# Antibody Fv variants against a DNA ligase BRCT domain

The target was the BRCT domain of DNA ligase from Thermus thermophilus.

Target sequence: KGGEALKGLTFVITGELSRPREEVKALLRRLGAKVTDSVSRKTSYLVVGENPGSKLEKARALGVPTLTEEELYRLLEARTGKKAEELV

Starting Fv, numbered sequentially along each chain: VH: QVQLQQSGPRLVRPSQTLSLTCAISGDSISKDYIQTSWIRQSPSRGLEWLGRTFYYEGQLNDYAVSVKSRITVNPDTSRNQFTLQLNSVTPEDTALYYCARDDAKSPGQGGVFDYWGQGTLVTVSS VL: QSALTQPASVSGSPGQSITISCTGTSSLVGVFFSLSWYQQHPDKAPKVLLYEVDKRASGVSSRFSGSKSGNTASLTISGLQAEDQADYHCSSRLFGPYYVFGGGTKLTVL

Predicted starting complex, target first:
């Protein structure tokens, strides 16, 4: 079920990604995830691009795992069974 | 310059409570994102994180699953100290105990223990 | 028994390069996002060398470098010196607030 592959997961994005942030958010939502603007103990992953701000320190304090953009796509491939190129 | 100084007894009998104190100078334990942890080390199990206390929208604690039922870590902000209490100890709790801190706001250092106490070897035996 | 596996011992001669590995299980997606390396000399507390896989802590020599591939992180010490003889521990934060340490590697400089 591609459209529910990320159901129950909450993502936050910080910093600049290689793709426009809104495209990445739309992809995550299309796969069933929530995408929020602030890190909390309920956050599943923080996606970290270049020049991250205070969200990274919040994630480390709360124990929220961080992902690079590449690691995000590996997670998506594992959850969907599709290659990253097929998802974007 | 941040320093951590440990104190407490070095011998504890089985079934009693192991109690250690860590005093911090050079920074405040009540600042947001300052995390203070207890970590122990034994030849058979290596380094083992036990638990932490910190402040993020209030005071919070997190404990390792292996000791969760027996451990309490308490801050004392008036003395800038935090304590470990480990109940119902057995000889398996014999270890070198360290306190350590992490400042998630430090540039380039979030998520690591950058300052450690000197260590306290605690023996649990009758 | 740790979720992070290190070799028990490694040896090398002065001037050589050596590598110490730290391997997590493939099911631990977040294991290497916060991976750190610590050096511990006898009777001393651990001292952080690297954080976030490859970033050196303040004051740490450039002879220490880190990398990762798949589910394995590596600490490389180049130009090995007698003072590098110590125990080396990897550490990471799993999902949630929990820290885990590898079993440690004793480095002997011959």
């Amino acid at each position: 079920k591609g459209g529910e592959a990320l159901k129950g997961l909450t993502f936050v994005i910080t910093g600049e990604l290689s793709r426009p942030r809104e495209e990445v958010k739309a992809l995550l939502r299309r796969l069933g995830a929530k995408v929020t603007d602030s890190v909390s103990r309920k956050t599943s992953y923080l996606v970290v691009g270049e020049n991250p701000g205070s969200k990274l320190e919040k994630a480390r304090a709360l124990g929220v795992p961080t992902l690079t953009e590449e690691e995000l796509y590996r997670l998506l491939e594992a959850r969907t069974g599709k290659k990253a190129e097929e998802l974007v | 310059q941040v320093q951590l100084q440990q104190s407490g007894p070095r011998l504890v009998r089985p079934s009693q409570t192991l109690s250690l104190t860590c005093a911090i100078s050079g920074d405040s334990i009540s600042k947001d994102y300052i995390q203070t942890s207890w970590i122990r080390q034994s030849p058979s199990r290596g380094l083992e994180w036990l638990g932490r206390t910190f402040y993020y929208e209030g005071q919070l604690n997190d404990y390792a699953v292996s000791v969760k039922s027996r451990i309490t870590v308490n801050p004392d902000t008036s003395r800038n100290q935090f304590t470990l209490q480990l109940n119902s100890v057995t000889p398996e709790d014999t270890a070198l105990y360290y306190c350590a801190r992490d400042d998630a706001k430090s540039p380039g250092q979030g998520g690591v223990f950058d300052y450690w106490g000197q260590g306290t070897l605690v023996t649990v035996s009758s | 028994q740790s979720a992070l596996t290190q070799p028990a011992s490694v040896s090398g001669s002065p001037g050589q390069s050596i590598t110490i590995s730290c391997t997590g299980t493939s099911s631990l997606v977040g294991v290497f996002f916060s991976l750190s390396w610590y050096q511990q000399h006898p009777d001393k507390a651990p001292k952080v060398l690297l954080y976030e896989v490859d970033k050196r802590a303040s004051g740490v020599s450039s002879r220490f470098s880190g990398s990762k591939s798949g589910n394995t992180a590596s600490l490389t010490i180049s130009g090995l010196q007698a003072e590098d003889q110590a125990d080396y521990h990897c550490s990471s934060r799993l999902f949630g607030p929990y820290y885990v340490f590898g079993g440690g590697t004793k480095l002997t400089v011959l």

Every structure and effect reported here came from computational prediction, not measurement.

## The heavy- and light-chain loops

Round 1 combined heavy Y56->D and K105->E with light F33->K and R93->N. The starting Fv could not be placed reliably on the target, so the old residues' contacts were unknown. With these mutations present, the binder's hold was predicted to loosen. The variant had no dependable placement either, leaving the loss unexplained.

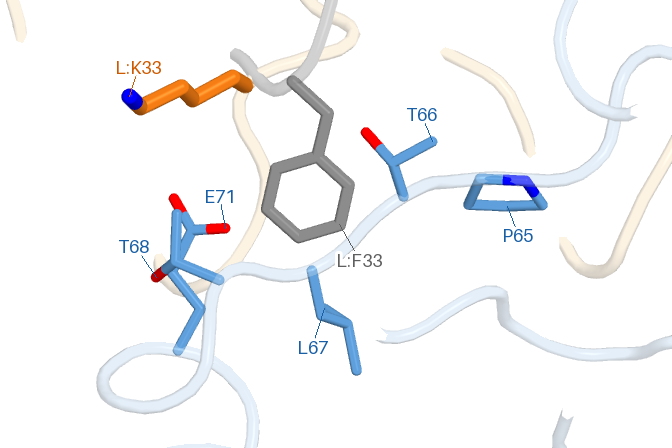
Light F33->K near target P65, L67 and E71, with the old side chain gray, the new one orange and target residues blue. The close-ups each come from a single predicted structure, whose polar contacts are dashed; the text follows the consensus of the predictions, so the two can differ.

Round 2 returned to the starting sequence with heavy Q35->L, F54->L and L60->H and light R93->A. The set lowered predicted affinity. The binding mode stayed unresolved, and no single mutation could be blamed.

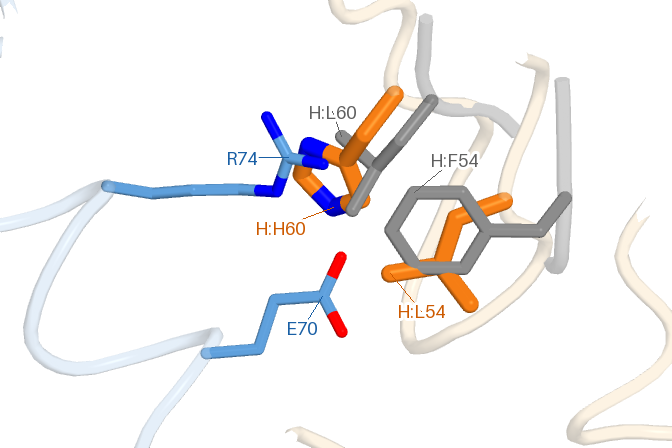
Heavy F54->L and L60->H near target E70 and R74, with the old binder laid onto the new pose.

Round 3 tried heavy Y33->F, Q35->I and F54->L with light R93->A. This variant's modelled engagement probably faded, again without a structure trustworthy enough to suggest why.

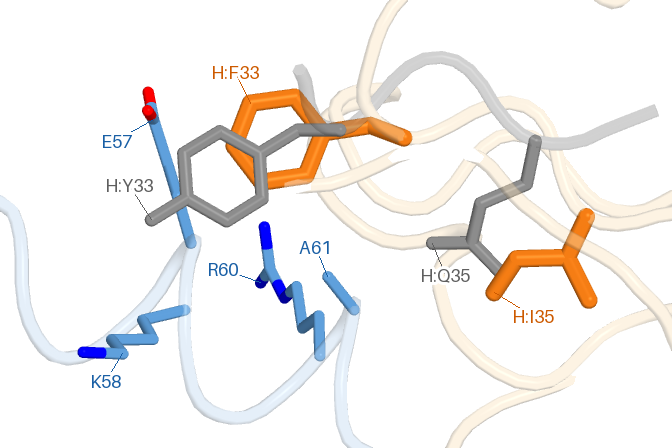
Heavy Y33->F and Q35->I beside target E57, K58, R60 and A61.

Round 4 grouped heavy Q35->I, F54->L and L60->H with light R93->A. The computed effect on affinity was probably detrimental. Isoleucine at heavy 35, the only difference from round 2, did not settle how the Fv docked.

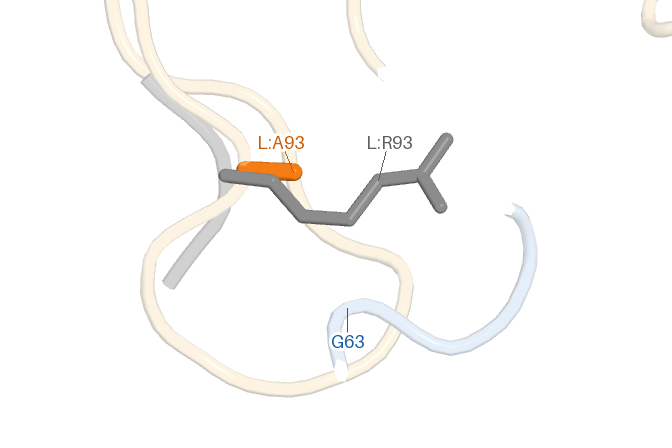
Light R93->A near target G63, with the old binder superimposed on the new pose.

Round 5 introduced heavy F54->K with light R93->Q and F95->N. With all three in place, the hold was expected to weaken. The contacts remained uncertain, and the starting Fv stayed the parent sequence.

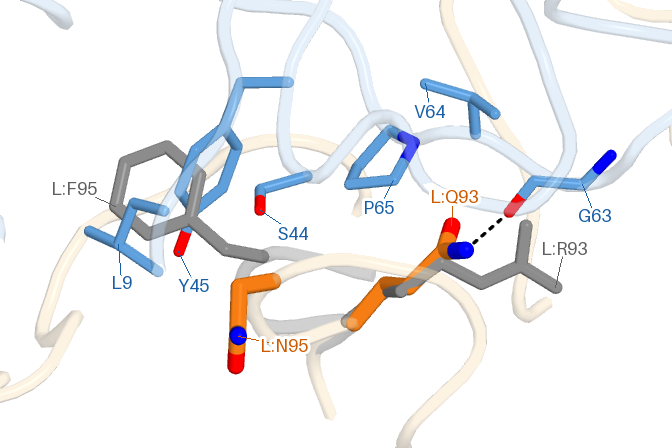
Light F95->N and R93->Q near target S44, Y45 and P65, with the old binder overlaid on the new pose.

Round 6 made heavy Q35->F and light L28->D, R93->V and F95->P. Together they raised predicted affinity greatly, and the variant became the parent sequence.

The complex now had a defined arrangement. Heavy F35 lay against target L62 and G63. Light D28 contacted target L75 and formed a salt bridge with target R79, light P95 rested on target S44 and Y45, and light V93 grazed target P65. The charge pair may have anchored CDR-L1 while proline stiffened CDR-L3. Removing the arginine at light 93 had not been enough in any earlier combination, but the gain could not be assigned to one mutation.

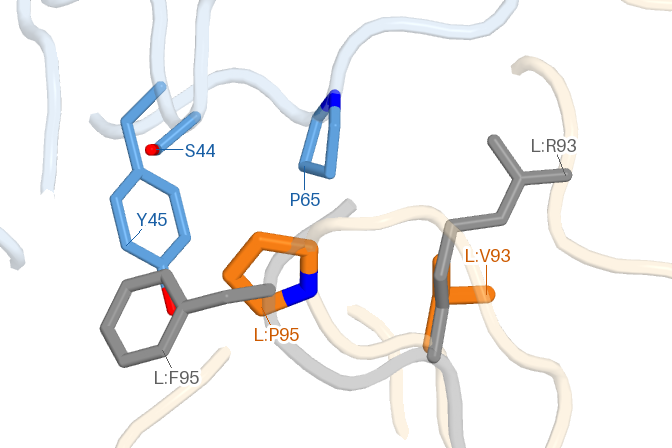
Light F95->P and R93->V with target S44, Y45 and P65, the old binder laid onto the new pose.

## Around target A61 and Y45

Round 7 brought heavy F54->L, Q59->F and Q109->N. In the parent sequence, heavy F54 packed against target L62, heavy Q109 hydrogen-bonded to target R60, and heavy Q59 had no lasting contact. Predicted engagement intensified slightly, and all three were carried forward.

Heavy L54 only brushed target R41, A61 and L62, heavy N109 skimmed target R60, and heavy F59 found no partner. Heavy R52, however, gained a hydrogen bond to the backbone of target L62, and heavy F35 moved from target L62 to A61. The two smaller side chains may have let their neighbours settle better.

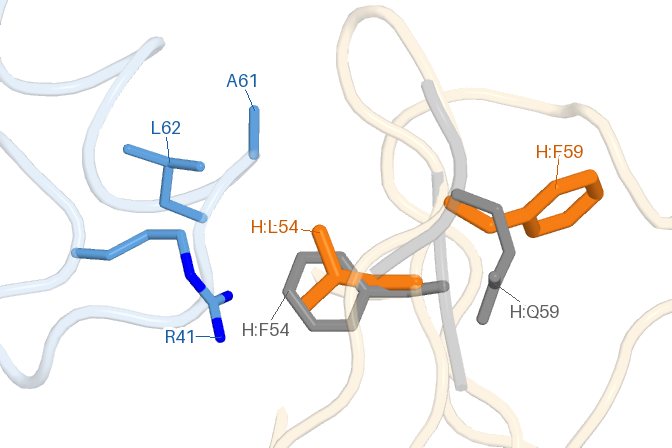
Heavy F54->L and Q59->F with target R41, A61 and L62.

Round 8 paired heavy Y33->H with light P95->Q. The tyrosine had hydrogen-bonded to target E57 and covered target R60 and A61, while the proline sat on target S44 and Y45. The predicted effect on affinity was strongly detrimental, and the pair was dropped.

Heavy H33 kept the packing but lost the bond. Light Q95 reached target L9 and bonded to target R79 and the Y45 backbone, yet heavy R52 lost its bond to target L62. The new polar contacts apparently could not replace the tyrosine, the proline's rigidity, or both.

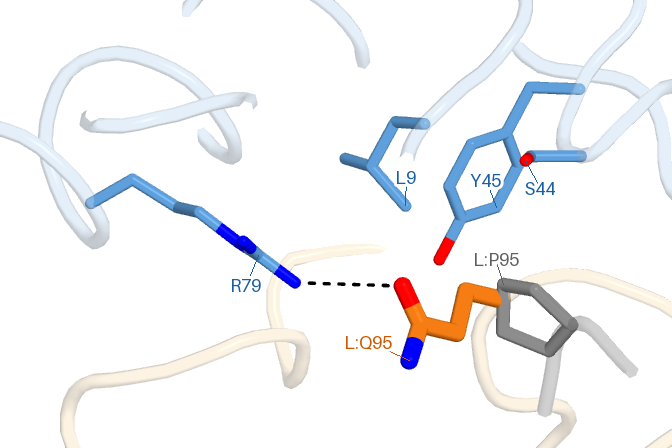
Light P95->Q among target L9, S44, Y45 and R79.

Round 9 tested heavy F35->D and A104->Q. The phenylalanine had touched target A61 and G63, and the alanine target R60. With both mutations present, the hold was predicted to stay about the same, so the parent sequence was kept.

Heavy D35 made no stable contact, and heavy Q104 lightly met target R60 and G63. Heavy Y33 let go of target E57 and R60, while heavy N109 gained packing on target P65 and a bond to the target T66 backbone. Those CDR-H3 contacts may have offset the losses.

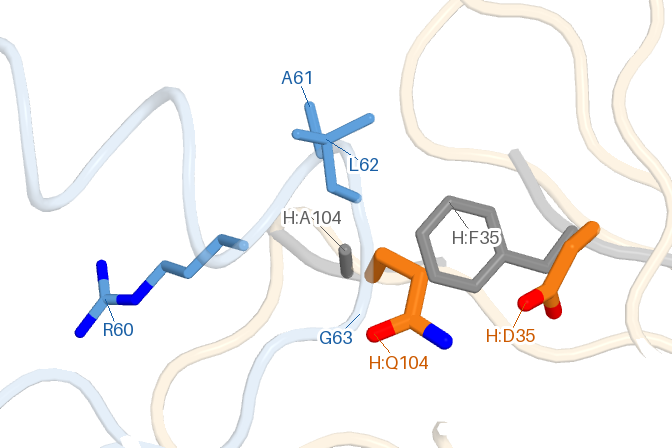
Heavy F35->D and A104->Q beside target R60, A61, L62 and G63.

Round 10 combined heavy F35->E, again replacing the ring over target A61 and G63, with light V29->W, where valine had no regular partner. Modelled engagement faded sharply, and neither was kept.

Heavy E35 made no persistent contact, light W29 pressed against target L9, Y45 and R79, and heavy Y33 and R52 each lost a hydrogen bond. Round 9 had tolerated a similar acid and those same losses, so the bulky tryptophan was the likelier cause, although it was not tested alone.

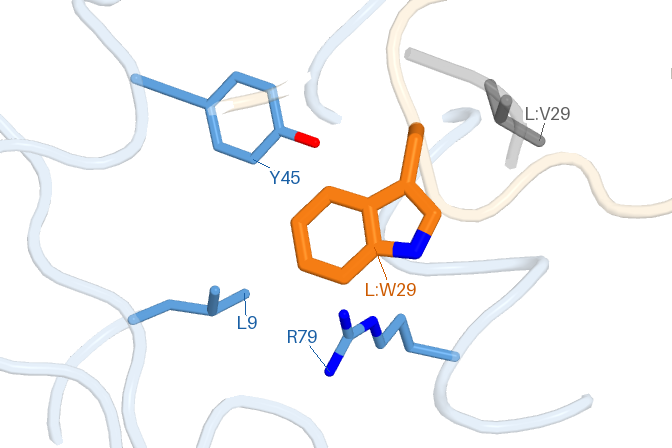
Light V29->W with target L9, Y45 and R79, the old binder superimposed on the new pose.

## The heavy chain along the target's E57–L62 helix

Round 11 made heavy Y33->I with light V29->I and A57->L. Of the old residues, only the tyrosine had consistently touched the target, at E57, R60 and A61. The mutations lowered computed affinity and were set aside.

Heavy I33 retained only target A61, light I29 gained target R74, L75 and A78, and light L57 stayed out of contact. Added light-chain packing seemingly failed to make up for the missing aromatic ring.

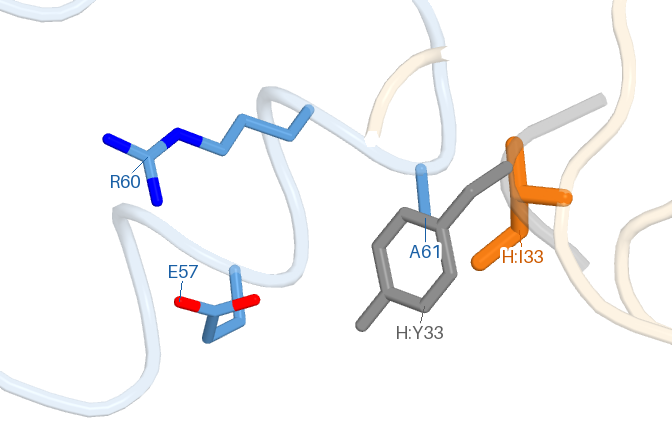
Heavy Y33->I beside target E57, R60 and A61.

Round 12 tried heavy Y56->E and N109->Q with light V93->W. Heavy Y56 had spanned target K58, A61 and L62, whereas heavy N109 and light V93 just reached target R60 and P65, respectively. The expected effect on affinity was detrimental, and the parent sequence stood.

Heavy E56 formed a salt bridge with target K58 and kept target L62, heavy Q109 bonded to target R60, and light W93 covered target G63, V64 and P65. Heavy R52 lost its bond to the target G63 backbone. A surface salt bridge may have been worth less than the tyrosine's broad packing, or the tryptophan may have crowded the target loop.

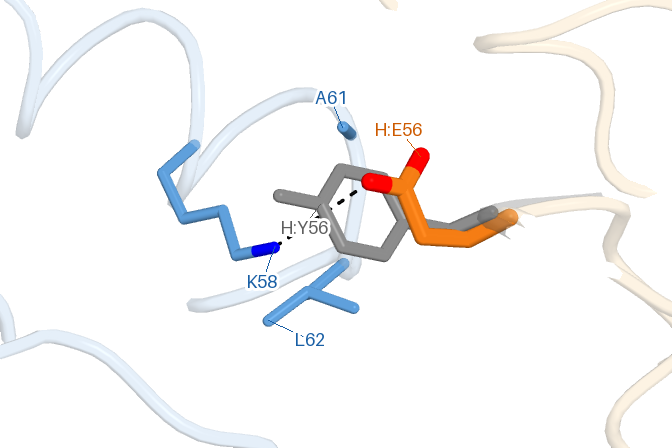
Heavy Y56->E with target K58, A61 and L62.

Round 13 combined heavy Y33->F, Y56->D and K105->E with light F33->K. Both tyrosines had lain along the target helix, heavy K105 had grazed target E57, and light F33 had rested on target L67 and E71. With this set present, the hold was predicted to loosen greatly, and it was discarded.

The Fv shifted on the target. Heavy F33 met target A61 and L62, heavy D56 scarcely reached target K58 and L62, and heavy E105 had no firm contact. Salt bridges joined light K33 to target E71 and heavy D62 to target K42, but heavy R52 lost both backbone bonds. Charge pairing again looked a poor substitute for aromatic packing.

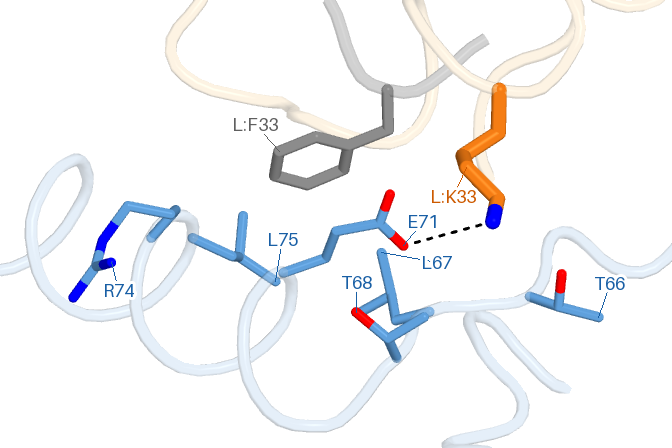
Light F33->K near target L67, E71, R74 and L75.

Round 14 introduced heavy Y33->Q, R52->I, L60->E and K105->M. The tyrosine had engaged target E57, R60 and A61, and the arginine the backbone of target L62 and G63. The leucine had leaned on target R41, and the lysine had brushed target E57. The mutations lowered predicted affinity steeply and were not retained.

Heavy Q33 kept only target A61, and heavy I52 fell out of contact. Heavy E60 gained a salt bridge to target R41, and heavy M105 packed against target R60. These gains plausibly mattered less than the lost ring and backbone bonds, which an isoleucine side chain cannot supply.

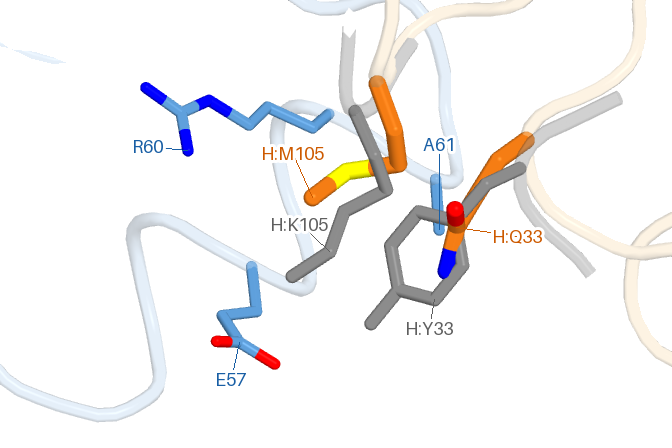
Heavy Y33->Q and K105->M beside target E57, R60 and A61.

Round 15 made heavy D32->T and P107->Y, at positions that had no sustained target contact. Predicted engagement intensified, and both were carried forward.

Heavy T32 settled on target A61, while heavy Y107 remained unengaged. Heavy R52 added packing on target G63, and heavy N109 gained target P65 and a bond to the target T66 backbone, although heavy Y33 lost its bond to target E57. Threonine may have suited the nonpolar A61 better than aspartate, and replacing proline may have let CDR-H3 adjust.

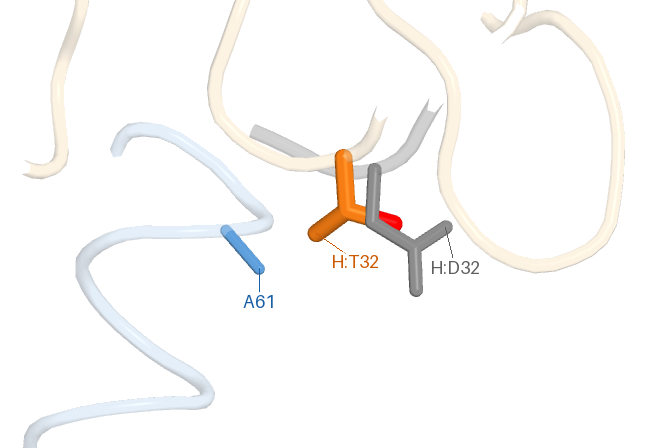
Heavy D32->T next to target A61.

## The interface as a whole

The round 15 variant was the best overall, with a confidently modelled interface and far stronger predicted binding than the start. It carried heavy D32->T, Q35->F, F54->L, Q59->F, P107->Y and Q109->N, plus light L28->D, R93->V and F95->P.

Final Fv: VH: QVQLQQSGPRLVRPSQTLSLTCAISGDSISKTYIFTSWIRQSPSRGLEWLGRTLYYEGFLNDYAVSVKSRITVNPDTSRNQFTLQLNSVTPEDTALYYCARDDAKSYGNGGVFDYWGQGTLVTVSS VL: QSALTQPASVSGSPGQSITISCTGTSSDVGVFFSLSWYQQHPDKAPKVLLYEVDKRASGVSSRFSGSKSGNTASLTISGLQAEDQADYHCSSVLPGPYYVFGGGTKLTVL

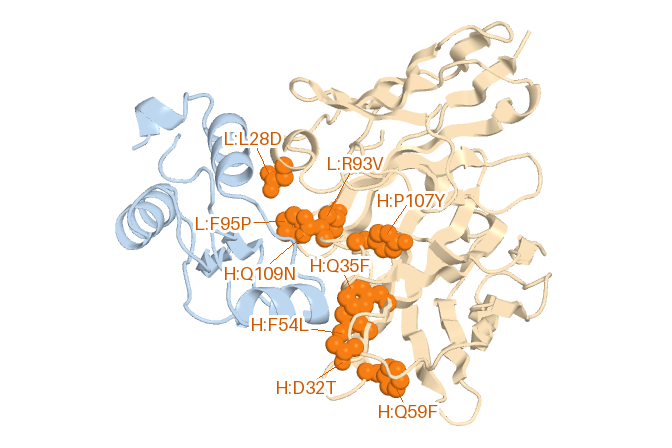
The whole final complex, with the target pale blue, the binder pale orange and side chains that differ from the start as orange spheres.

On the heavy chain, the predictions favored tyrosines at 33 and 56 and a small, uncharged residue at 32, all around target A61. Every variant lacking either tyrosine fared worse, though always with other mutations present. The bond to target E57 seemed dispensable, as did the ring at heavy 35 in one pairing. Heavy R52 supplied bonds to the target backbone at L62 and G63, heavy N109 bonded to target T66, and heavy L60, N61 and D62 held target R41.

On the light chain, the favored arrangement placed an acid at 28 beside target R79, valine at 31 against target E71, R74 and L75, and phenylalanine at 33 over target Y45, P65, L67 and E71. It also had a compact valine at 93 and proline at 95 on target S44 and Y45.

The predictions disfavored combinations that traded the rings at heavy 56 or light 33 for charges, removed heavy R52 or light P95, or put tryptophan at light 29 or 93. Since no mutation was tested alone, each of these preferences remained an inference.